# Designing a minibinder against an archaeal CopG domain protein

How does a small helical protein grip a surface where aromatic rings lie among flexible, positively charged side chains? Rings favor close packing, while charges need water or a polar partner. That is the problem posed by this site on an archaeal ribbon-helix-helix CopG domain-containing protein.

Target sequence: MKAPERITVAMDEDTFKVFKKMRDDLGISQSELMREALKFYSKHKTLFESIEDKKVYTHAEMLSAGEHIILDIDHWLLFLSFIESHPDKEKFWDLHREVCQAHAEQFKHKFYRAEYILKRLETCNFFKLHKTSKSDFTLVLGSDVPKKFVKMELEEIFAGMDFQVEIKEDFAKLRVKVLHDG

Starting binder, 74 residues: NSPEQDMLDFLRKFFPDNFDELEKEFKKSLKDKESLENFYKLIMKQFEKNGNPSDSDIQEAKQLFAKLDDEMDQ

Here is the predicted structure of the unmutated complex.
């Protein structure tokens, strides 16, 4: 086998601090770290070009915590439609409310503004978010089927976080006005 | 006091042992709103390391971060 190629790279102070920390944390040589970093970048660069870096990290964080599954939107809507036809549907909504209250407790450790919660839920594909002013937002749901589910979740999270928010319904949309969240 | 000074007082109150590191991270966080949001998550992790924060501690942090966020809007 041929001898490995050698190169010399200059690193600024901040980059070298990151490099040293990673080397020490992983317990590997500087050459091995460089090889692994290049392999990682080469393998994954196309993903980062097609998706915002922020969304990638959010999705990875959510899945690695083990508290989320990936579900097709059409199956989610099918479940909700079936639930609305069920005579015991109010029990589902009562339990959904409890789950949303647990989400509020988790969100206290991540967010301090109502807008940032709306952005998190958009990243999960619950709706498309349109900011119309500093305090006004339109959530485009695509249909009326998920509207009750999404509205209840927002109401319970904002109440649990002591945010004062008005939520009004339109066809396949929710209009959100943040009155106070600080 | 300014919201920036209130944050430094908060960091001294709750995290005296690593204040210097947290002050450095705080100053970096003022770059943009995403950086400030990431700093909030860092602070919540620091609380968890010291034991679970009370609801009043979390509310105090939320109010401070909301004021800093508003200041960025001018």
């Amino acid at each position: 086998m041929k001898a490995p190629e050698r190169i010399t790279v200059a690193m600024d102070e901040d980059t070298f601090k990151v490099f040293k920390k990673m080397r020490d944390d992983l317990g590997i040589s500087q050459s091995e770290l460089m090889r692994e970093a290049l392999k990682f970048y080469s393998k994954h660069k196309t993903l980062f070009e097609s998706i915002e870096d922020k969304k990638v990290y959010t999705h990875a964080e959510m899945l690695s915590a083990g508290e989320h599954i990936i579900l097709d939107i059409d199956h989610w809507l099918l479940f909700l439609s079936f639930i609305e036809s069920h005579p015991d549907k109010e029990k589902f909504w009562d339990l959904h409310r409890e789950v949303c209250q647990a989400h509020a407790e988790q969100f206290k450790h991540k967010f301090y503004r109502a807008e940032y919660i709306l952005k998190r839920l958009e990243t999960c594909n619950f709706f498309k978010l349109h900011k119309t002013s500093k305090s006004d937002f339109t959530l485009v749901l695509g249909s009326d089927v998920p509207k009750k589910f999404v509205k209840m979740e927002l109401e319970e999270i904002f109440a649990g976080m002591d945010f004062q928010v008005e939520i009004k319904e339109d066809f396949a949309k929710l209009r959100v006005k943040v009155l106070h969240d600080g | 006091n300014s919201p920036e000074q209130d944050m430094l007082d908060f960091l001294r109150k709750f995290f005296p042992d690593n204040f210097d590191e947290l002050e450095k991270e705080f100053k970096k966080s003022l770059k943009d709103k995403e950086s400030l949001e990431n700093f909030y998550k860092l602070i919540m992790k620091q609380f968890e390391k010291n034991g679970n924060p009370s609801d009043s501690d979390i509310q105090e942090a939320k109010q401070l971060f909301a004021k800093l966020d508003d200041e960025m809007d001018q």

Helices 3 and 4 of the binder face the target, mainly around its Lys108 to Tyr116 stretch. Each mutant is built on and compared with the reference, the best design so far. All structures and outcomes here come from computer modelling of the interface, not from measurement.

## 1. Lys24Asp + Asp69Gln

What happens when helix 2 gains an acid and helix 4 loses one?

Prediction: The mutant is expected to be a much weaker binder, with no reliable docking position. In the reference, binder Asp69 hydrogen-bonds to target Tyr112 and Tyr116 and forms a salt bridge with Arg113, which neutral glutamine cannot do. That loss is the likelier cause, since binder Lys24 merely sits near a like charge, target Lys17.

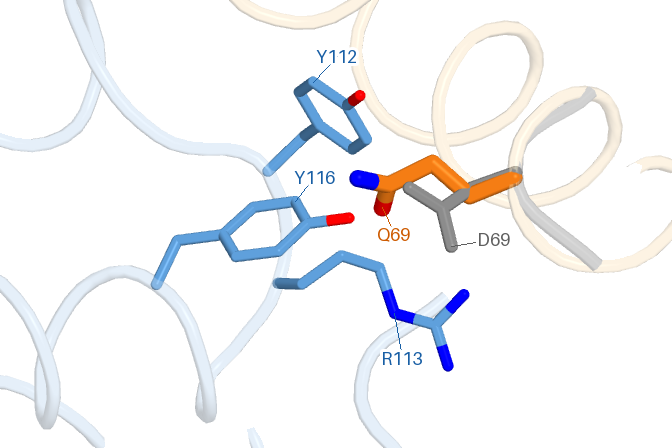
Asp69Gln is overlaid on the reference pose by target Tyr112, Arg113 and Tyr116, with the old side chain gray, the new one orange and target residues blue. Throughout, dashed lines are the polar contacts of just the one model drawn; the text goes by what most predictions agree on, which may be fewer bonds.

## 2. Tyr40Gln + Gln63Leu

Can helix 3 give up a ring while helix 4 gains a leucine?

Prediction: The mutant comes out far behind and has no dependable pose. Binder Tyr40 lies against target His109, Lys110, Phe111 and Tyr112 and hydrogen-bonds to the Lys108 backbone. Glutamine probably cannot replace that broad surface, though the change at binder Gln63, which touches target Gly182, may contribute.

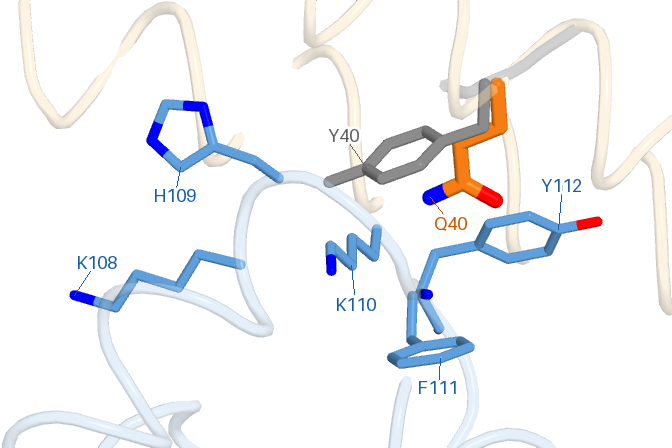
Tyr40Gln is overlaid on the reference pose beside target Lys108 through Tyr112.

## 3. Glu34Val + Pro53Glu

What if helix 3 loses a glutamate and a loop gains one?

Prediction: The mutant is level with the reference, which stays. Valine gives up binder Glu34's contact with target Lys54, and position 53 grazes target His109 either way. Binder Glu48 loses its hydrogen bond to His109, while binder Asp55 is no longer near the like-charged target Glu105. These shifts may be minor or may cancel.

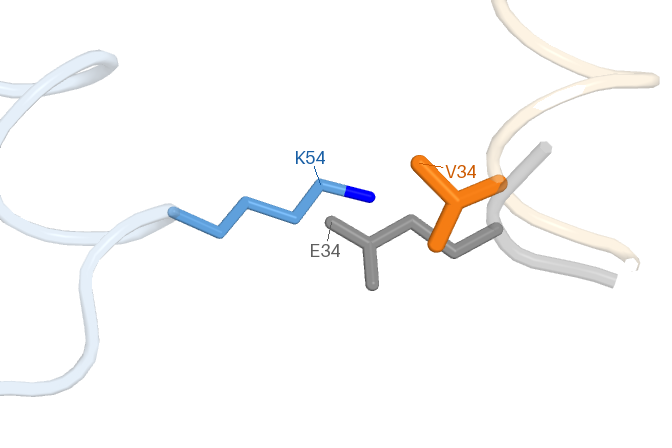
Glu34Val is shown with target Lys54.

## 4. Glu37Met + Ala66Arg

How do a methionine in helix 3 and an arginine in helix 4 fare?

Prediction: The pair is computed to be about neutral and is not kept. Binder Met37 rests on target Phe111 and Tyr116, as glutamate did. Binder Arg66 hydrogen-bonds to the backbones of target Tyr112 and Asp181, but lies near positive Arg113, whose backbone Ala66 had bonded. That repulsion, with lost packing by binder Leu36 and Lys62, may offset the gains.

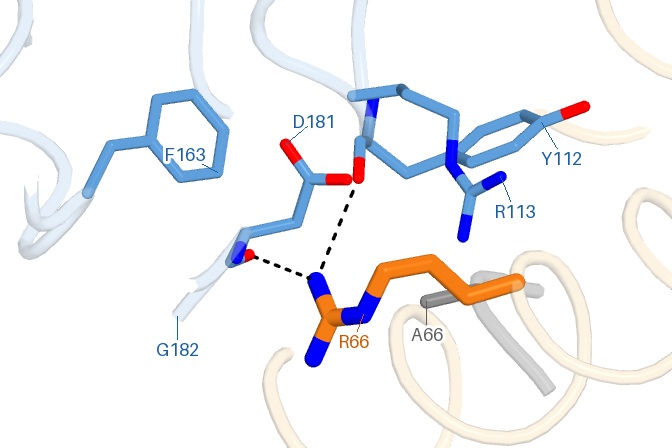
Ala66Arg is shown among target Tyr112, Arg113, Phe163, Asp181 and Gly182.

## 5. Glu34Tyr + Tyr40Lys

Can helix 3 carry its tyrosine at a different position?

Prediction: The changes are computed to be strongly unfavorable, and no convincing complex forms. Lysine at binder position 40 removes the ring and would bring positive charge toward target Lys108 and Lys110. Since position 34 has already accepted valine, losing Tyr40 is the more plausible cause.

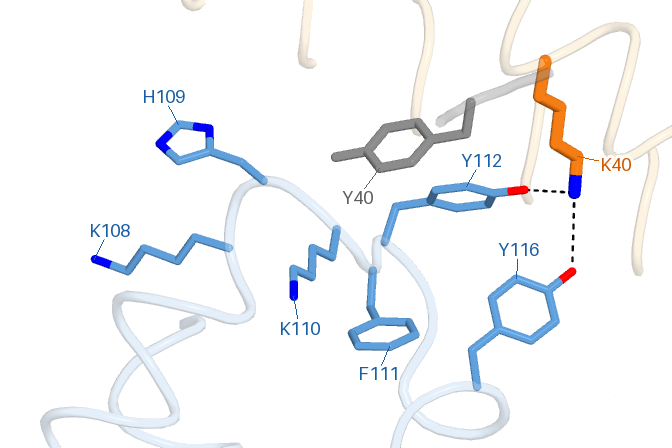
Tyr40Lys is shown with target Lys108 through Tyr112 and Tyr116.

## 6. Gln59Asn + Asp69Ser

What do two shorter polar side chains do in helix 4?

Prediction: A much weaker binder is expected, again without a trustworthy pose. Binder Gln59 only brushes target Asp162, so suspicion falls on Asp69. Serine, like glutamine, can hydrogen-bond but has no charge to pair with target Arg113.

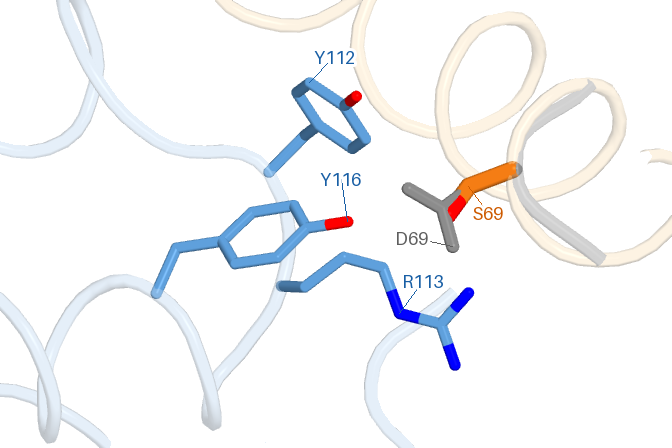
Asp69Ser is overlaid on the reference pose near target Tyr112, Arg113 and Tyr116.

## 7. Glu37Leu

Does it matter if this helix 3 glutamate becomes leucine?

Prediction: The mutant is expected to be a stronger binder and becomes the reference. Binder Leu37 keeps the packing on target Phe111 and Tyr116 and adds Tyr112. A branched hydrocarbon plausibly suits these rings better than a carboxylate, which is costly to shield from water. Methionine, also nonpolar, did not reach Tyr112, so shape may matter too. Binder Asp55 also leaves the vicinity of target Glu105.

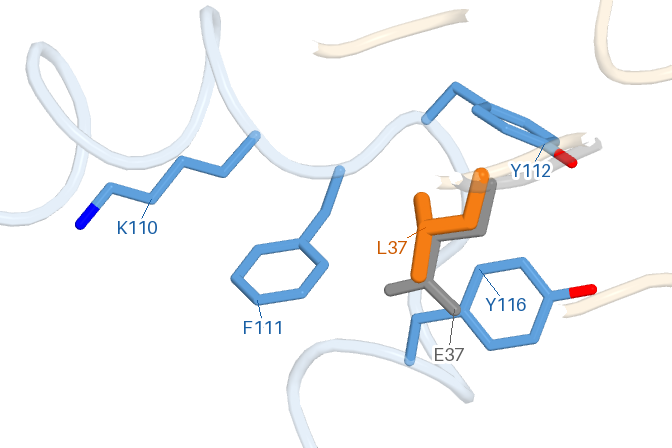
Glu37Leu is shown with target Lys110, Phe111, Tyr112 and Tyr116.

## 8. Gln63Thr

What does a threonine do here in helix 4?

Prediction: The change is computed to make little difference, and the reference stands. Binder Gln63 leans on target Gly182, which the shorter threonine scarcely reaches. This contact with the end of the target chain seems to be worth little.

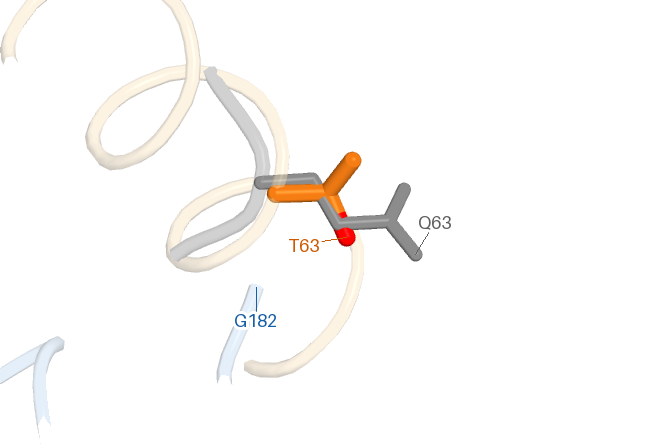
Gln63Thr is shown with target Gly182.

## 9. Ile58Leu + Phe65Val

Are the nonpolar side chains of helix 4 interchangeable with others?

Prediction: This mutant comes out behind. Binder Leu58 makes fuller contact with target Lys108, and Val65 still meets target Tyr112, though with a smaller side chain. Elsewhere, binder Leu36 loses Tyr112, Glu48 stops packing on target His109, and Asp55 loses a salt bridge to Lys108. The fit seems to loosen, but either change could be responsible.

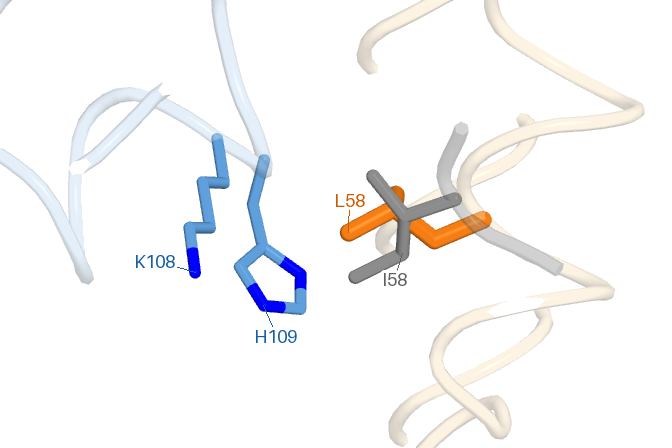
Ile58Leu is shown with target Lys108 and His109.

## 10. Lys33Arg + Glu34Gln

What follows from two conservative changes side by side in helix 3?

Prediction: The pair is computed to be unfavorable. Binder Arg33 only skims target Tyr112 and Tyr116, while Gln34 loses the salt bridge Glu34 makes to target Lys54 in this reference. That loss could matter, but Glu34 was replaced harmlessly before, so the contacts leave the cause uncertain.

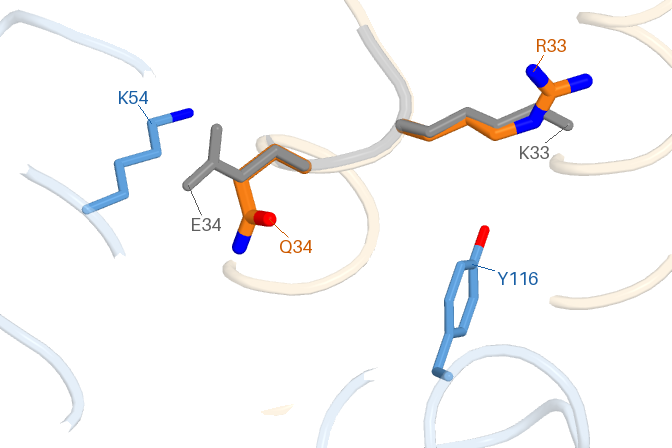
Lys33Arg + Glu34Gln is shown with target Lys54 and Tyr116.

## 11. Tyr40Met + Glu48Leu

How does helix 3 fare with two more aliphatic side chains?

Prediction: The mutant falls far behind the reference. Binder Met40 still touches target His109, Lys110 and Tyr112, but loses Phe111 and the Lys108 backbone bond. Binder Leu48 cannot hydrogen-bond to His109. Binder Leu36 and Asp55 lose their partners, and Lys62 shifts its backbone bond from target Met161 to Lys108. Nonpolar bulk seems a poor substitute for tyrosine's ring and hydroxyl, though both changes may contribute.

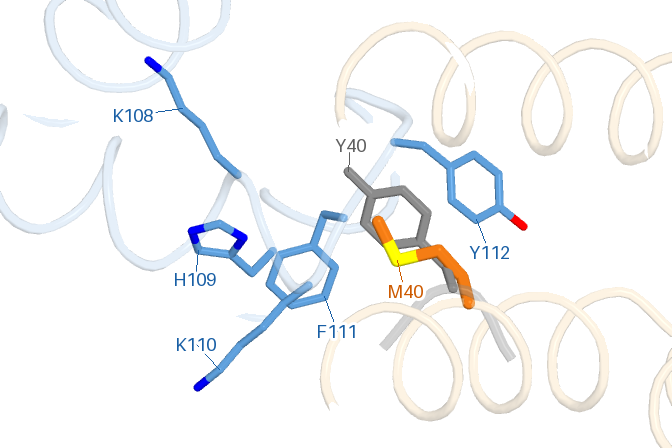
Tyr40Met is shown with target Lys108 through Tyr112.

## 12. Asp55Ala + Gln63Lys

What if helix 4 becomes more positive?

Prediction: The mutant comes out about even and is set aside. Binder Ala55 gives up the salt bridge to target Lys108, and Lys63 hardly reaches target Gly182. Salt bridges exposed to water often add little, which may be the case here.

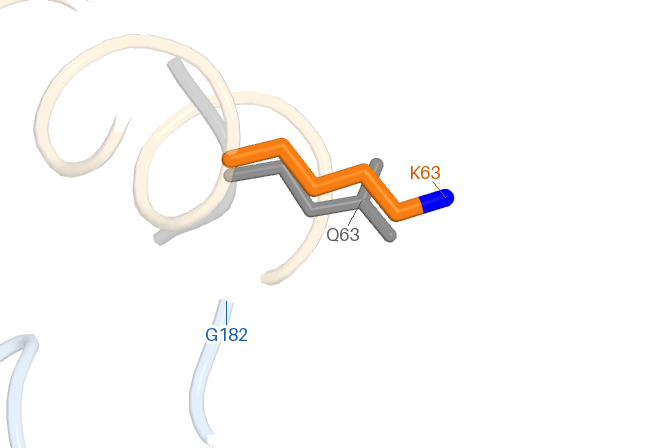
Gln63Lys is shown with target Gly182.

## 13. Glu34Gln + Gln63Ser

How does Glu34Gln behave alongside a serine in helix 4?

Prediction: Binding is expected to be about unchanged, so the reference remains. Binder Gln34 again loses target Lys54, and Ser63 has only a glancing contact with target Gly182. The salt bridge looks dispensable, which points toward Lys33Arg in mutant 10 without proving it.

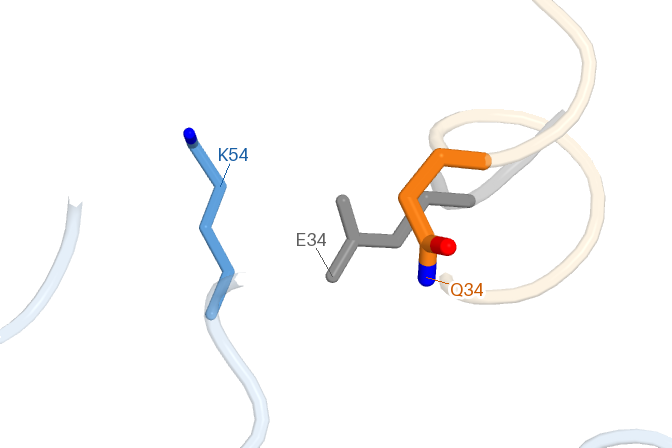
Glu34Gln is shown with target Lys54.

## 14. Phe65Leu

Can leucine stand in for phenylalanine in helix 4?

Prediction: The mutant is expected to be a weaker binder. Binder Leu65 still contacts target Tyr112, but Glu48 no longer packs against target His109. Since both leucine and valine appear in weaker mutants, phenylalanine's larger, flat ring probably fits Tyr112 better or supports the binder's own helices.

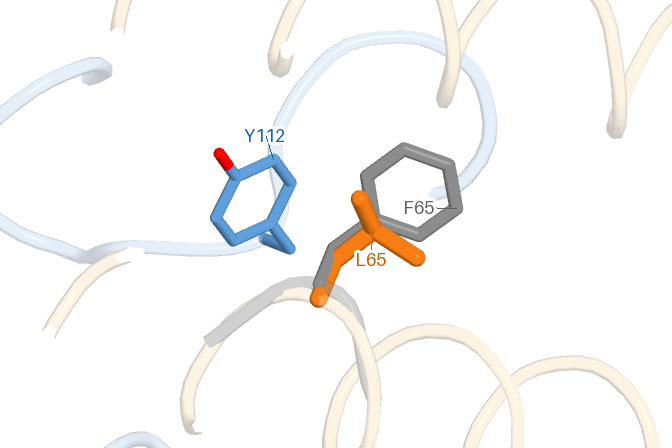
Phe65Leu is shown with target Tyr112.

## 15. Lys41Arg + Gln63Lys

What happens when Gln63Lys is paired with an arginine in helix 3?

Prediction: The mutant comes out ahead, and both changes enter the reference. Binder Arg41 keeps lysine's packing on target Lys110 and adds a hydrogen bond to its backbone, plausibly helped by arginine's longer reach. Binder Lys63 only grazes target Gly182 and brought no gain in mutant 12, so Arg41 is the likelier source, though it is not tested alone.

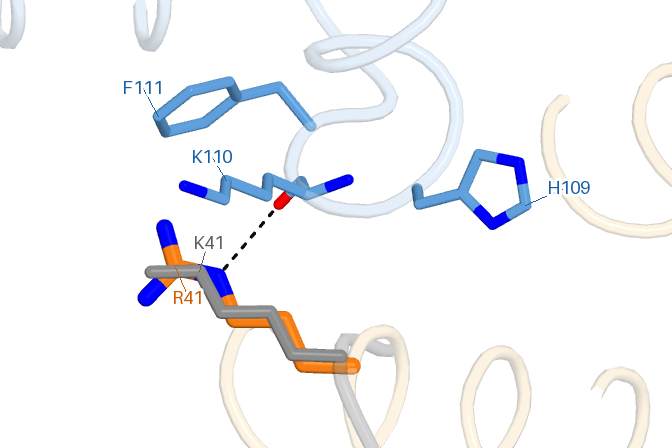
Lys41Arg is shown with target His109, Lys110 and Phe111.

## 16. Lys62Arg + Ala66Val

What do two somewhat larger side chains do in helix 4?

Prediction: The pair is computed to be favorable and is carried forward. Binder Arg62 retains the packing on target Tyr112 and Phe163 and the Met161 backbone bond, and adds a bond to the Asp181 backbone. Val66 makes only light contact, as alanine did, and binder Asp73 loses its salt bridge to target Lys134. Arginine's ability to bridge backbone carbonyls may explain the gain, but the two changes are not separated.

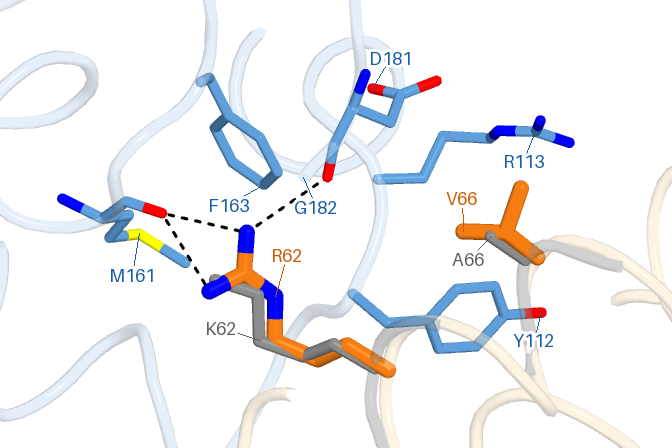
Lys62Arg + Ala66Val is shown among target Tyr112, Arg113, Met161, Phe163, Asp181 and Gly182.

## 17. Arg41Trp + Glu48Gln

What if two charged residues of helix 3 become neutral?

Prediction: The mutant comes out behind, and the reference is retained. Binder Trp41 preserves both the packing and the backbone bond at target Lys110, but Gln48 loses the hydrogen bond to target His109. Binder Leu36 also leaves target Tyr112, and Asp55 nears the like-charged target Glu105. Losing Glu48 may contribute, but its bond vanished without net cost in mutant 3, so the bulky tryptophan is also suspect.

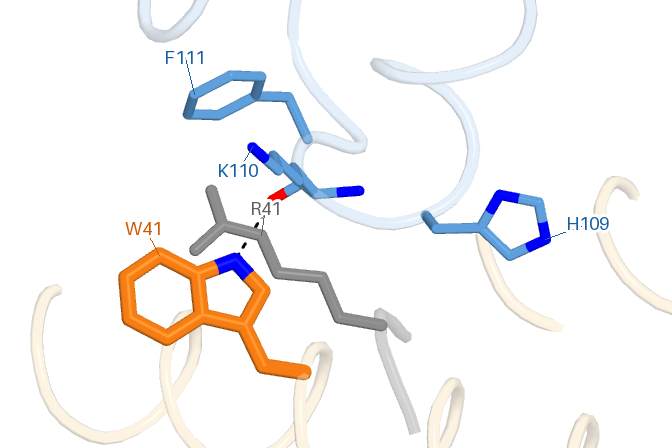
Arg41Trp is shown with target His109, Lys110 and Phe111.

## The final design

The best design is mutant 16, carrying Glu37Leu + Lys41Arg + Lys62Arg + Gln63Lys + Ala66Val. It is expected to be a much stronger binder than the start, and its interface is predicted with confidence.

Final sequence: NSPEQDMLDFLRKFFPDNFDELEKEFKKSLKDKESLLNFYRLIMKQFEKNGNPSDSDIQEARKLFVKLDDEMDQ

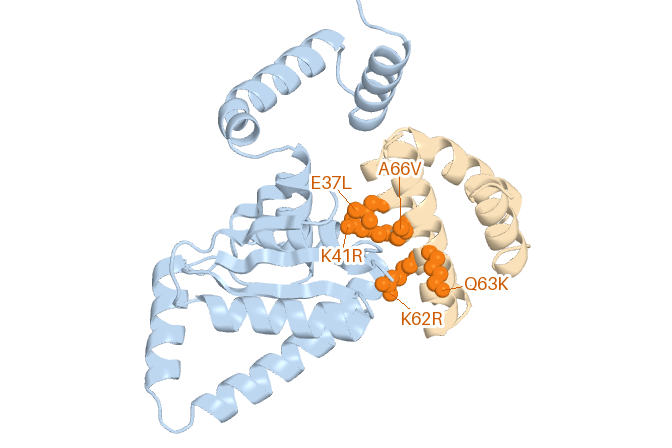
The final complex shows the target in pale blue, the binder in pale orange and the changed side chains as orange spheres.

## What this target wants

The predictions favor a binder that surrounds target Tyr112. Binder Tyr40 appears to anchor one side, laying its ring along target His109 to Tyr112 and bonding to the Lys108 backbone. Binder Asp69 appears to anchor the other, pairing with target Arg113 and bonding to Tyr112 and Tyr116. Every mutant replacing either fares far worse in the prediction, although each also carries a second change.

Around these anchors, the models favor leucine at binder position 37 and phenylalanine at 65 against the target's rings. Arginines at 41 and 62, which reach the target's backbone, both belong to favorable pairs. Binder positions 34, 55 and 63 look tolerant.

The predictions argue against removing the ring at 40, neutralizing 69 or shrinking 65. Less firmly, they caution against replacing Glu48 beside target His109 or placing arginine at 33.